# A nanobody against a winged-helix domain of elongation factor SelB

The surface this nanobody covered was a set of helices and the loops beside them, with leucines and tyrosines lying among charged side chains. It belonged to a clostridial protein containing the fourth winged-helix domain of elongation factor SelB.

Target sequence: MLKTRILEKNCYEEAKKLIYDYIKKNGSITAAQWRDLLNTSRKYAVALLENFDSIKLTKRIDDKRVLQD

Starting nanobody: QVKLEESGGGLVQAGGSLRLSCAASERTFNRHNTAWFRQAPGAEREFVAVISRNGDSAYYADSVKGRFTISRDNAKVTVYLQMNNLKREDTAVYFCAVIVVRESGDYISVKLYWGQGTQVTVSS

Computed backbone of the complex, before any changes:
Amino acid sequence: MLKTRILEKNCYEEAKKLIYDYIKKNGSITAAQWRDLLNTSRKYAVALLENFDSIKLTKRIDDKRVLQD
Amino acid sequence: QVKLEESGGGLVQAGGSLRLSCAASERTFNRHNTAWFRQAPGAEREFVAVISRNGDSAYYADSVKGRFTISRDNAKVTVYLQMNNLKREDTAVYFCAVIVVRESGDYISVKLYWGQGTQVTVSS
């Protein structure tokens, strides 16, 4: 299983701020949009989304993520 | 490492237009997606738009969709933000950022490199 390990804490915090800023303005994000925003593979994009779900930053609803209060 | 320089900001009447530029010091800029963010006084910085490294796709915040267009010219190592039909709520410092993502085995690293910003002020 791919683990989302950021070499520095600030890189992880930047990824969190990026997705937060996007969803705050757009309401939701799909895995494909997140993959494209980062210009990375689906494997890495989904691994980050699952991490954000686990820390309750995001919540998966069908094919989208929204912010979790 | 990558140095970004925003330009094109200024004072404009509501309904007017401005074009912002984000010029990079190194052609490695062309290998990454680039985004615009903005920050008004007393507010959190917010996403505005992002463009893919080759210019084939772009995503926008709902509040600017239809009014703003992000584009790029990789020969000039520059990303643009065309802002039309400007409104008072568009008043902010606008920052460009390059989104550098590195993958290595089980690890991913996301780092944003920021310019210093350019002021956009929309008067009524």
């Amino acid at each position: 299983m791919l683990k989302t390990r950021i070499l520095e804490k600030n890189c992880y915090e930047e990824a969190k701020k990026l997705i937060y800023d996007y969803i705050k303005k757009n309401g939701s994000i799909t895995a494909a949009q997140w993959r494209d925003l980062l210009n990375t593979s689906r494997k890495y994009a989904v691994a980050l989304l699952e991490n954000f779900d686990s820390i309750k930053l995001t919540k998966r609803i069908d094919d989208k993520r929204v912010l979790q209060d | 490492q990558v140095k970004l320089e925003e330009s094109g900001g200024g004072l404009v009447q509501a309904g007017g237009s401005l074009r912002l530029s984000c010029a990079a010091s190194e052609r490695t800029f062309n290998r990454h997606n680039t985004a615009w963010f903005r920050q008004a006084p007393g507010a959190e910085r917010e996403f505005v738009a992002v463009i893919s490294r080759n210019g084939d796709s772009a995503y926008y915040a709902d509040s600017v969709k239809g009014r703003f267009t992000i584009s790029r010219d990789n020969a000039k190592v520059t990303v643009y933000l065309q802002m039309n039909n400007l409104k008072r709520e568009d008043t902010a410092v606008y920052f460009c950022a390059v989104i550098v993502v590195r993958e290595s085995g089980d690890y991913i690293s996301v780092k944003l490199y920021w310019g210093q910003g350019t002021q956009v002020t929309v008067s009524s």

Residues are numbered sequentially along each chain, without an antibody numbering scheme. All structures were computed, and the effect of each swap was inferred from those predictions rather than measured.

At the start, the nanobody's CDR3 loop reached the target's Arg5, Glu14, Leu18, Leu38 and Tyr44. CDR1 and CDR2 lay near the target's Asp36 and Leu37, while the framework covered the stretch from its Asp21 to Asn26. Each trial swapped binder residues in the baseline, the best design so far.

## Trial 1

For the binder carrying Tyr107→Pro + Ile108→Leu, predicted association was strongly disfavored relative to the baseline. No reliable pose emerged. In CDR3, Tyr107 had rested on the target's Arg5, while Ile108 had packed against its Thr4, Thr40, Tyr44 and Leu48 and hydrogen-bonded to Arg5, backbone to backbone. Proline restricts the backbone and leucine branches differently from isoleucine, so either could have spoiled this fit.

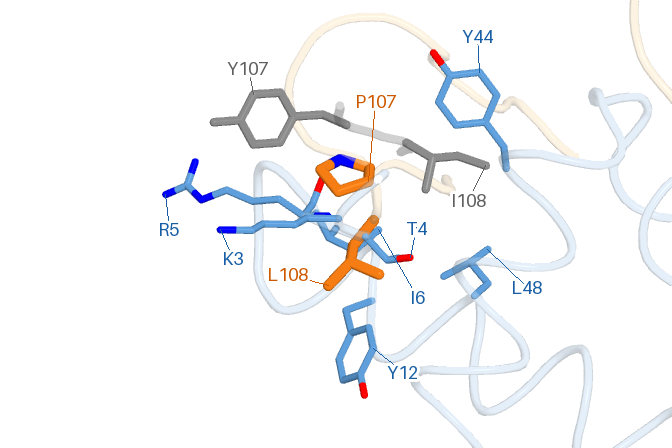
Tyr107→Pro + Ile108→Leu laid onto the baseline pose near the target's Arg5, Tyr44 and Leu48, with old side chains gray, new ones orange and target residues blue. Only one of the repeated predictions is pictured each time, with dashes for its possible hydrogen bonds; the text counts only contacts that most of the models share.

## Trial 2

After Arg31→Lys + Arg53→Lys, the binder was expected to bind about as before. These CDR1 and CDR2 positions only grazed the target's Asn39 with either side chain, and both kept their charge. Binder Ser109 gained packing on the target's Leu7, without evident benefit, and the baseline stood.

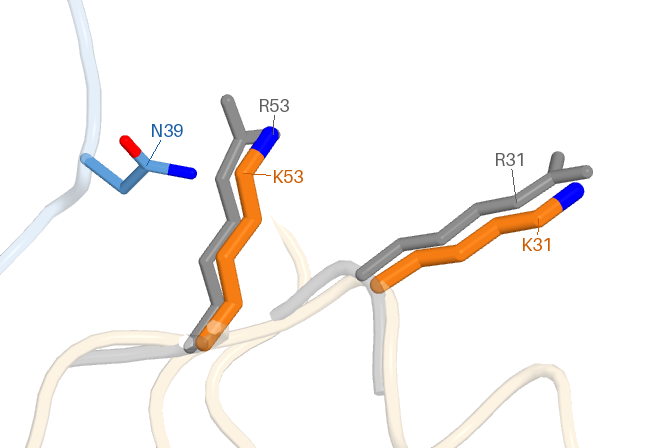
Arg31→Lys + Arg53→Lys beside the target's Asn39.

## Trial 3

The Ala58→Thr + Ser109→Gly variant was predicted to gain affinity and became the baseline. Position 58 in CDR2 had no stable target contact before or after, and position 109 in CDR3 still only brushed the target's Cys11. Glycine may have let the loop settle more comfortably, but the contacts did not explain the gain.

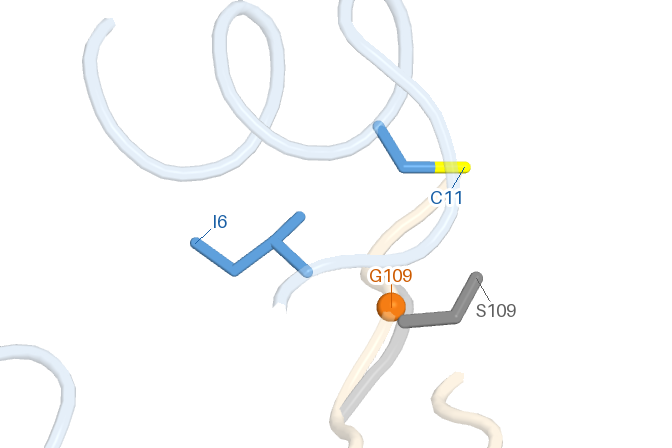
Ser109→Gly near the target's Ile6 and Cys11.

## Trial 4

With Ser104→Met + Asp106→Trp, modelled association was disfavored, and the swaps were dropped. In CDR3, Met104 stayed at the fringe of the target's Tyr44, as serine had. Asp106 had shared a backbone hydrogen bond with the target's Arg5, whereas tryptophan merely skimmed its Thr4 and Tyr44. Framework Arg45 also approached the target's like-charged Lys17. The larger side chains apparently bought no packing to offset these changes.

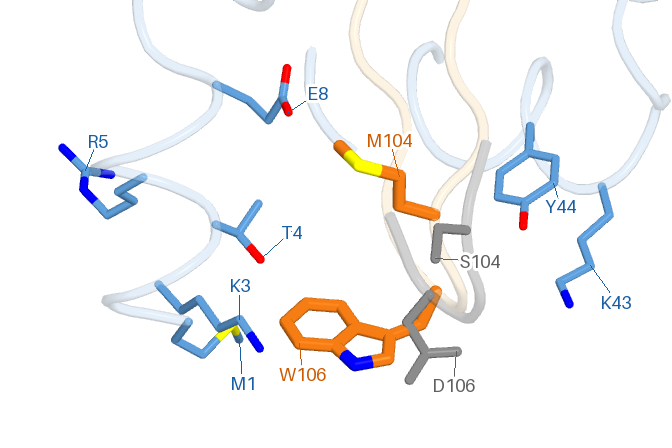
Ser104→Met + Asp106→Trp near the target's Thr4, Arg5 and Tyr44.

## Trial 5

After Ile99→Tyr + Arg102→Trp, predicted binding was much looser, and the complex could not be placed with confidence. In CDR3, Ile99 had packed on the target's Leu18, while Arg102 had hardly reached its Leu7 and Glu8. Tyrosine may have fitted the leucine contact poorly, although the tryptophan could also have been responsible.

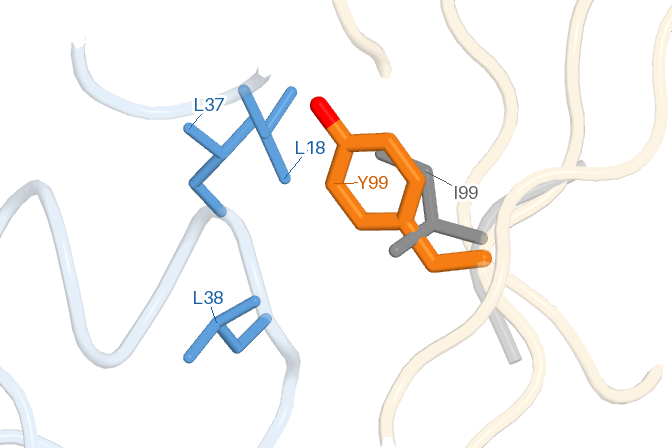
Ile99→Tyr laid onto the baseline pose beside the target's Leu18, Leu37 and Leu38.

## Trial 6

The Ile108→Asn + Gly109→Arg variant was predicted to lose much of its affinity and had no dependable pose. Asparagine put a polar amide where isoleucine had packed among the target's Thr4, Thr40, Tyr44 and Leu48. Arginine added bulk and charge near the target's Cys11. Lost hydrophobic packing was a plausible cause, though not an isolated one.

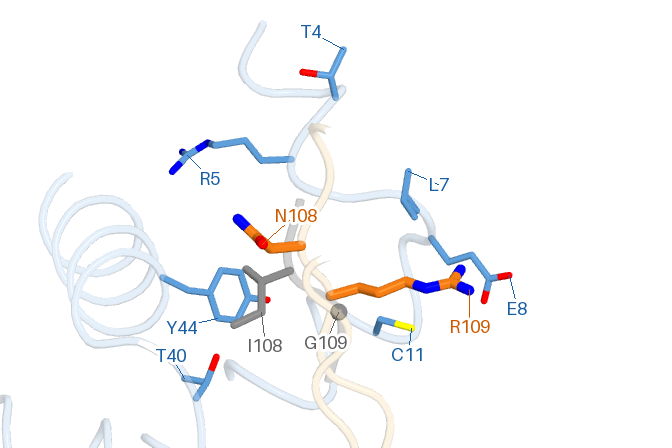
Ile108→Asn + Gly109→Arg near the target's Thr4, Cys11, Thr40 and Tyr44.

## Trial 7

For the binder carrying Val110→Met + Lys111→Asn, computed association was far less favorable, and the pose was uncertain. Val110 in CDR3 had nestled against the target's Ala15 and Leu38, where methionine may have been too long. Lys111 made only slight contact in this baseline, but replacing it removed a positive charge near the target's Glu14.

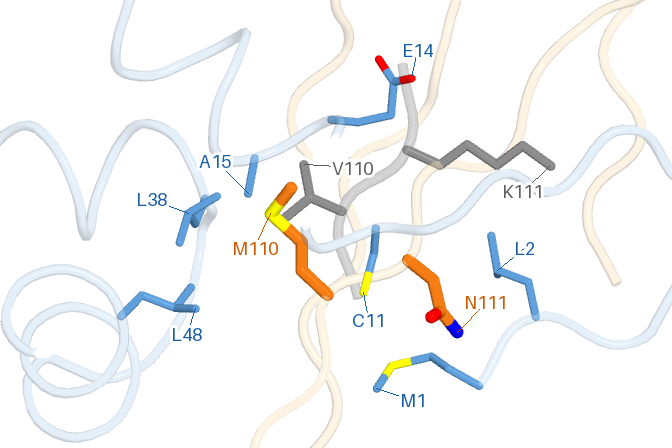
Val110→Met + Lys111→Asn near the target's Glu14, Ala15 and Leu38.

## Trial 8

After Asp106→Ser + Lys111→Tyr, the binder was expected to bind far more loosely. No trustworthy pose showed whether the backbone bond from position 106 to the target's Arg5 survived. Both swaps removed a charge near an opposite one on the target, Arg5 and Glu14 respectively, which may have mattered.

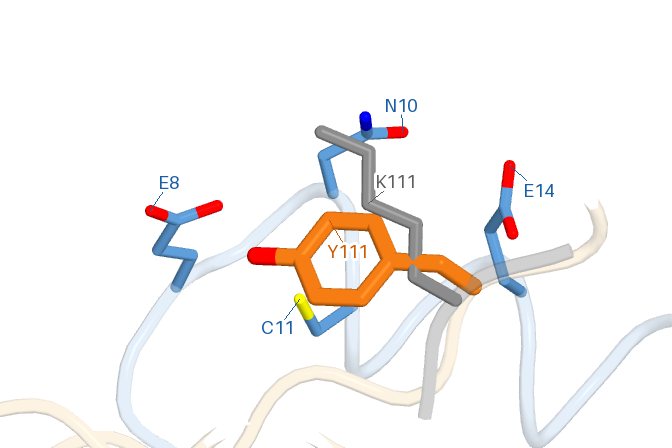
Lys111→Tyr laid onto the baseline pose near the target's Asn10, Cys11 and Glu14.

## Trial 9

The Tyr59→Val + Tyr107→Phe variant lost predicted affinity and was set aside. Tyr59 in CDR2 had packed on the target's Gln33 and Asp36 and hydrogen-bonded to the latter, whereas valine packed on its Tyr22. Position 107 kept contact with the target's Leu7 but exchanged Arg5 for Ile6. Framework Asp62 also lost a backbone hydrogen bond to the target's Asn26. Losing polar contacts without replacement may have contributed.

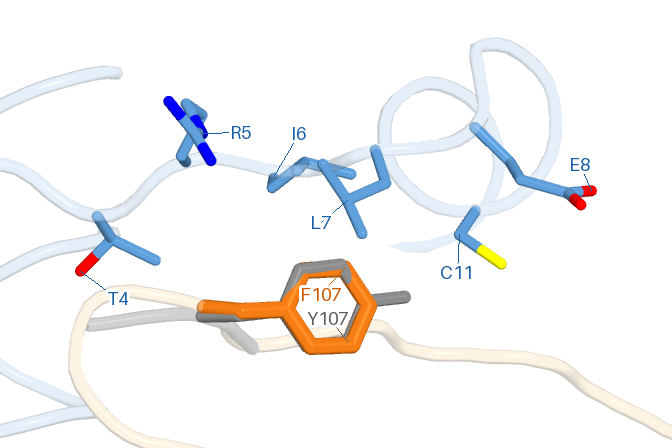
Tyr107→Phe beside the target's Arg5, Ile6 and Leu7.

## Trial 10

For the binder carrying Arg53→Trp + Val101→Thr, predicted association was favored, making it the new baseline. Val101 in CDR3 had packed on the target's Leu38. Threonine has nearly the same shape, and its hydroxyl allowed a hydrogen bond to that residue's backbone. Trp53 remained barely in reach of the target's Asn39, and binder Asp62 lost its bond to the target's Asn26. The threonine bond offered the clearest explanation, but neither swap was tested alone.

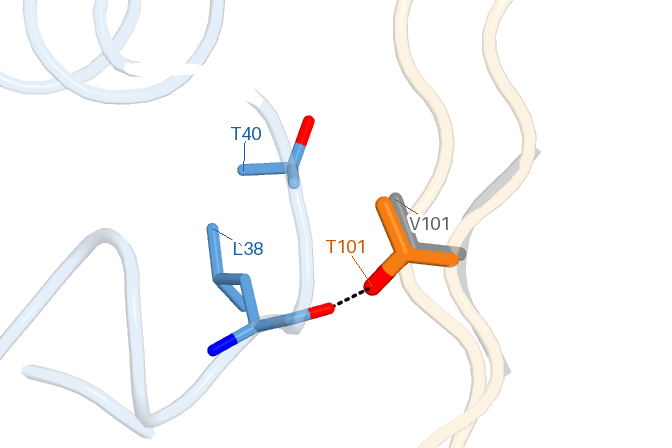
Val101→Thr beside the target's Leu38 and Thr40.

## Trial 11

After Glu103→Leu + Val110→Tyr, modelled binding was much weaker, with no convincing pose. Glu103 in CDR3 had packed on the target's Tyr44 and hydrogen-bonded to its Thr40, a bond that leucine's side chain cannot make. Tyrosine, like methionine earlier, may have overfilled the space beside the target's Ala15 and Leu38.

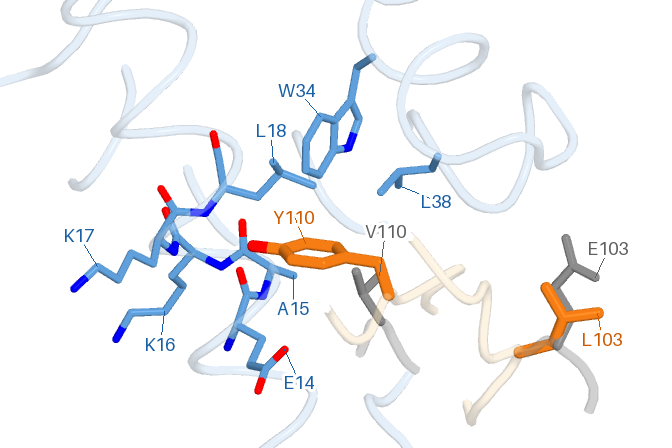
Glu103→Leu + Val110→Tyr laid onto the baseline pose, with the target's Ala15, Leu18 and Leu38.

## Trial 12

The Trp53→Asp + Asp106→Arg variant was predicted to lose a great deal of affinity. Asp53 did gain a hydrogen bond to the target's Asn39. Asp106 had only skirted the target's Leu2, Lys3 and Tyr44, whereas arginine packed on Leu2 and brought positive charge close to the target's Arg5. Binder Ile108 also lost its packing on the target's Thr40. Repulsion and a disturbed CDR3 may have outweighed the new contacts.

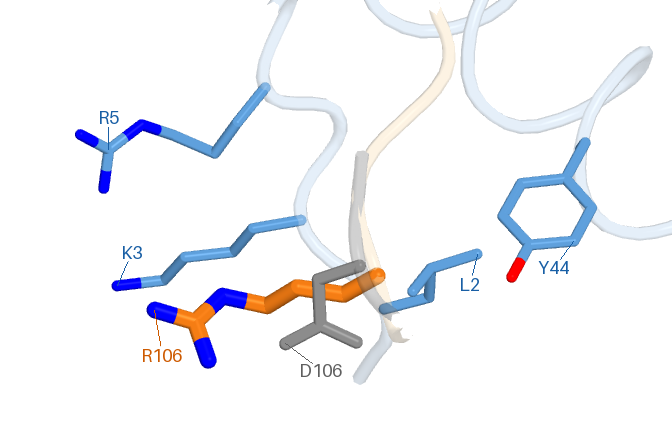
Asp106→Arg near the target's Leu2, Lys3 and Arg5.

## Trial 13

With Asp106→Ser + Leu112→Pro, computed association was strongly disfavored. Ser106 had no lasting target contact. Leu112 in CDR3 had made a backbone hydrogen bond to the target's Glu14, but proline, which lacks an amide hydrogen, only packed there. Distant contacts also rearranged: binder Asn33 and Tyr60 lost hydrogen bonds to the target's Leu37 and Asn26, while binder Phe47 traded packing on the target's Asp21 for a backbone bond. The whole nanobody may have shifted.

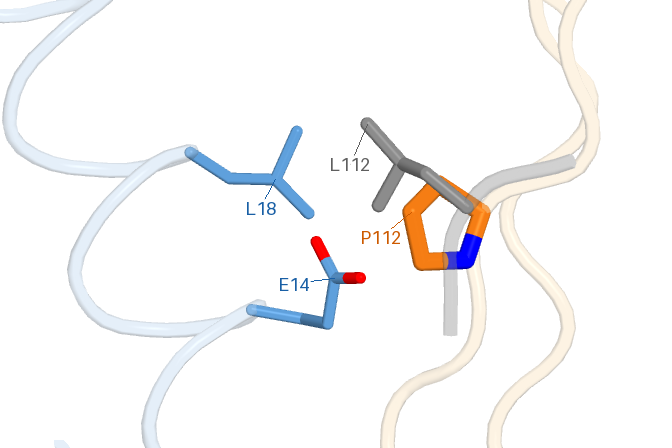
Leu112→Pro beside the target's Glu14 and Leu18.

## Trial 14

After Arg31→Tyr + Thr101→Leu, the binder was expected to bind much more loosely, and its placement was unreliable. Arg31 had been peripheral, near the target's Asn39. Leucine removed the hydroxyl suited to the target's Leu38 backbone. Since valine had also been accommodated at 101, leucine's size and branching may have mattered too.

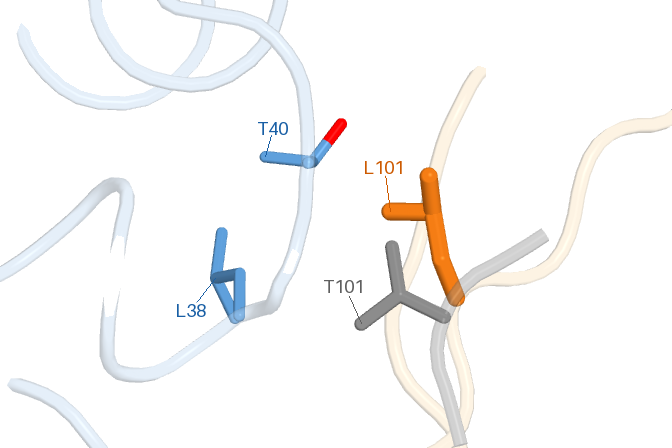
Thr101→Leu near the target's Leu38 and Thr40.

## Trial 15

The Tyr59→Asp + Gly105→Lys variant roughly kept the baseline's predicted affinity and was not carried forward. Asp59 gave up the target's Gln33 and Asp36 but packed on its Tyr22 and, unlike valine, hydrogen-bonded to it. Position 105 in CDR3 lost its backbone bond to the target's Tyr44, while neighboring Ser104 gained one. Binder Asp62 regained its bond to the target's Asn26. Losses and gains seemed to balance.

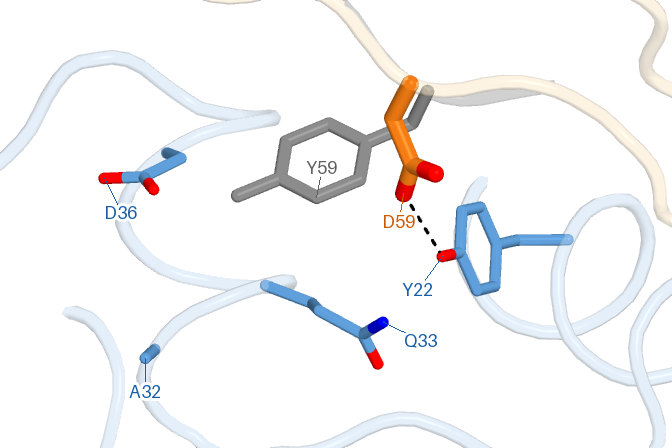
Tyr59→Asp among the target's Tyr22, Gln33 and Asp36.

## Trial 16

For the binder carrying Gly105→Val + Leu112→Glu, predicted association was heavily disfavored, with no well-defined pose. The original residues had made backbone hydrogen bonds to the target's Tyr44 and Glu14 respectively. Lysine had been tolerated at 105, so glycine was not indispensable, though branched valine might have strained the loop. Glutamate at 112 could have been repelled by the target's Glu14.

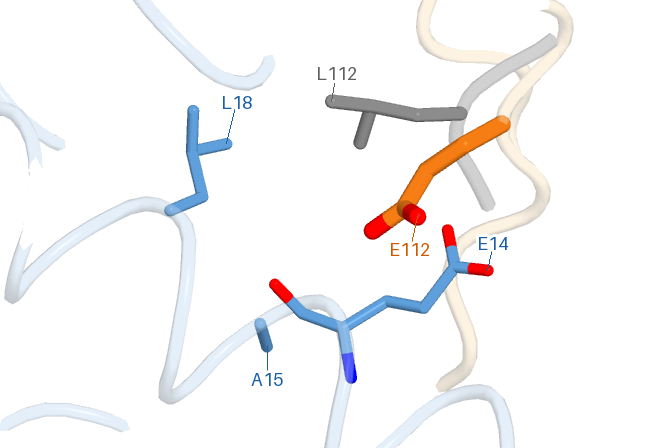
Leu112→Glu laid onto the baseline pose near the target's Glu14, Ala15 and Leu18.

## Trial 17

After Ser57→Thr + Tyr107→Ala, the binder was predicted to bind tighter and became the baseline. In CDR2, Ser57 had only grazed the target's Asp36, whereas threonine, one methyl larger, packed on it. Tyr107 had made only glancing contacts in the preceding baseline, yet alanine packed on the target's Arg5 and Leu7, perhaps because the loop could approach more closely. Binder Asp62 also gained packing and a backbone bond with the target's Asn26. Either swap could have driven the gain.

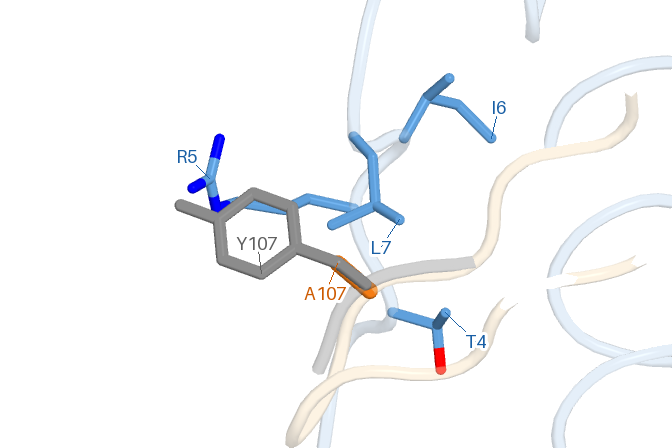
Tyr107→Ala beside the target's Arg5 and Leu7.

## Trial 18

The Ile99→Ala + Ser104→Gly variant showed a large loss of predicted affinity and yielded no credible pose. Alanine removed most of the side chain that had packed on the target's Leu18. Ser104 had scarcely met the target's Leu7 and Tyr44, although glycine could have loosened the loop. Together with the tyrosine variant, this suggested that position 99 preferred a medium-sized aliphatic residue.

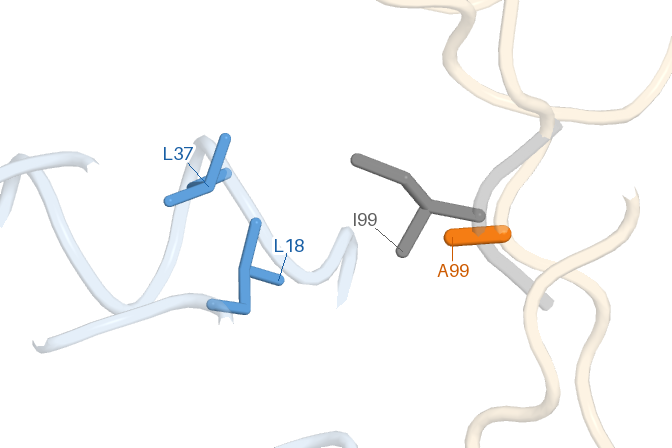
Ile99→Ala laid onto the baseline pose beside the target's Leu18 and Leu37.

## What the target wanted from a binder

The best design came from trial 17 and carried Arg53→Trp + Ser57→Thr + Ala58→Thr + Val101→Thr + Tyr107→Ala + Ser109→Gly. It ranked far above the start in predicted binding, with a confidently modelled interface.

Final nanobody: QVKLEESGGGLVQAGGSLRLSCAASERTFNRHNTAWFRQAPGAEREFVAVISWNGDTTYYADSVKGRFTISRDNAKVTVYLQMNNLKREDTAVYFCAVIVTRESGDAIGVKLYWGQGTQVTVSS

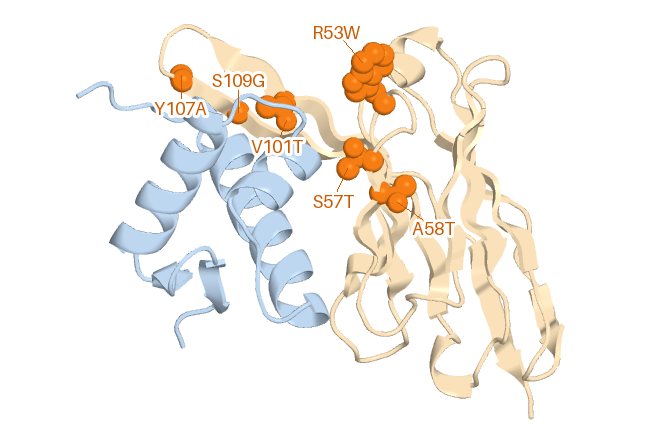
The final complex, with the target pale blue, the binder pale orange and side chains that differ from the start as orange spheres.

The predictions favored a closely fitted CDR3, although paired swaps left each individual preference an inference. Aliphatic side chains carried the packing: binder Ile99 on the target's Leu18, Ile108 against its Thr4, Thr40, Tyr44 and Leu48, and Val110 against its Ala15 and Leu38. Small residues suited binder positions 107 and 109, beside the backbone bonds from 106 and 108 to the target's Arg5.

The favored polar partners were binder Thr101 for the target's Leu38 backbone, Glu103 for its Thr40, and Lys111 and the Leu112 backbone for its Glu14. In CDR2, Thr57 and Tyr59 met the target's Asp36, though aspartate at 59 was tolerated with another partner. Outside these loops, binder Asn33 bonded to the target's Asp36 and Leu37 backbone, Phe37 and Phe47 covered its Asp21, and Glu44 and Glu46 formed salt bridges with its Lys24 and Lys25. These last positions were never varied.

The predictions argued against resizing the aliphatic anchors, placing proline at binder position 107 or 112, and replacing Asp106 or Lys111. They also disfavored variants that put positive charge beside the target's Arg5 or negative charge beside its Glu14.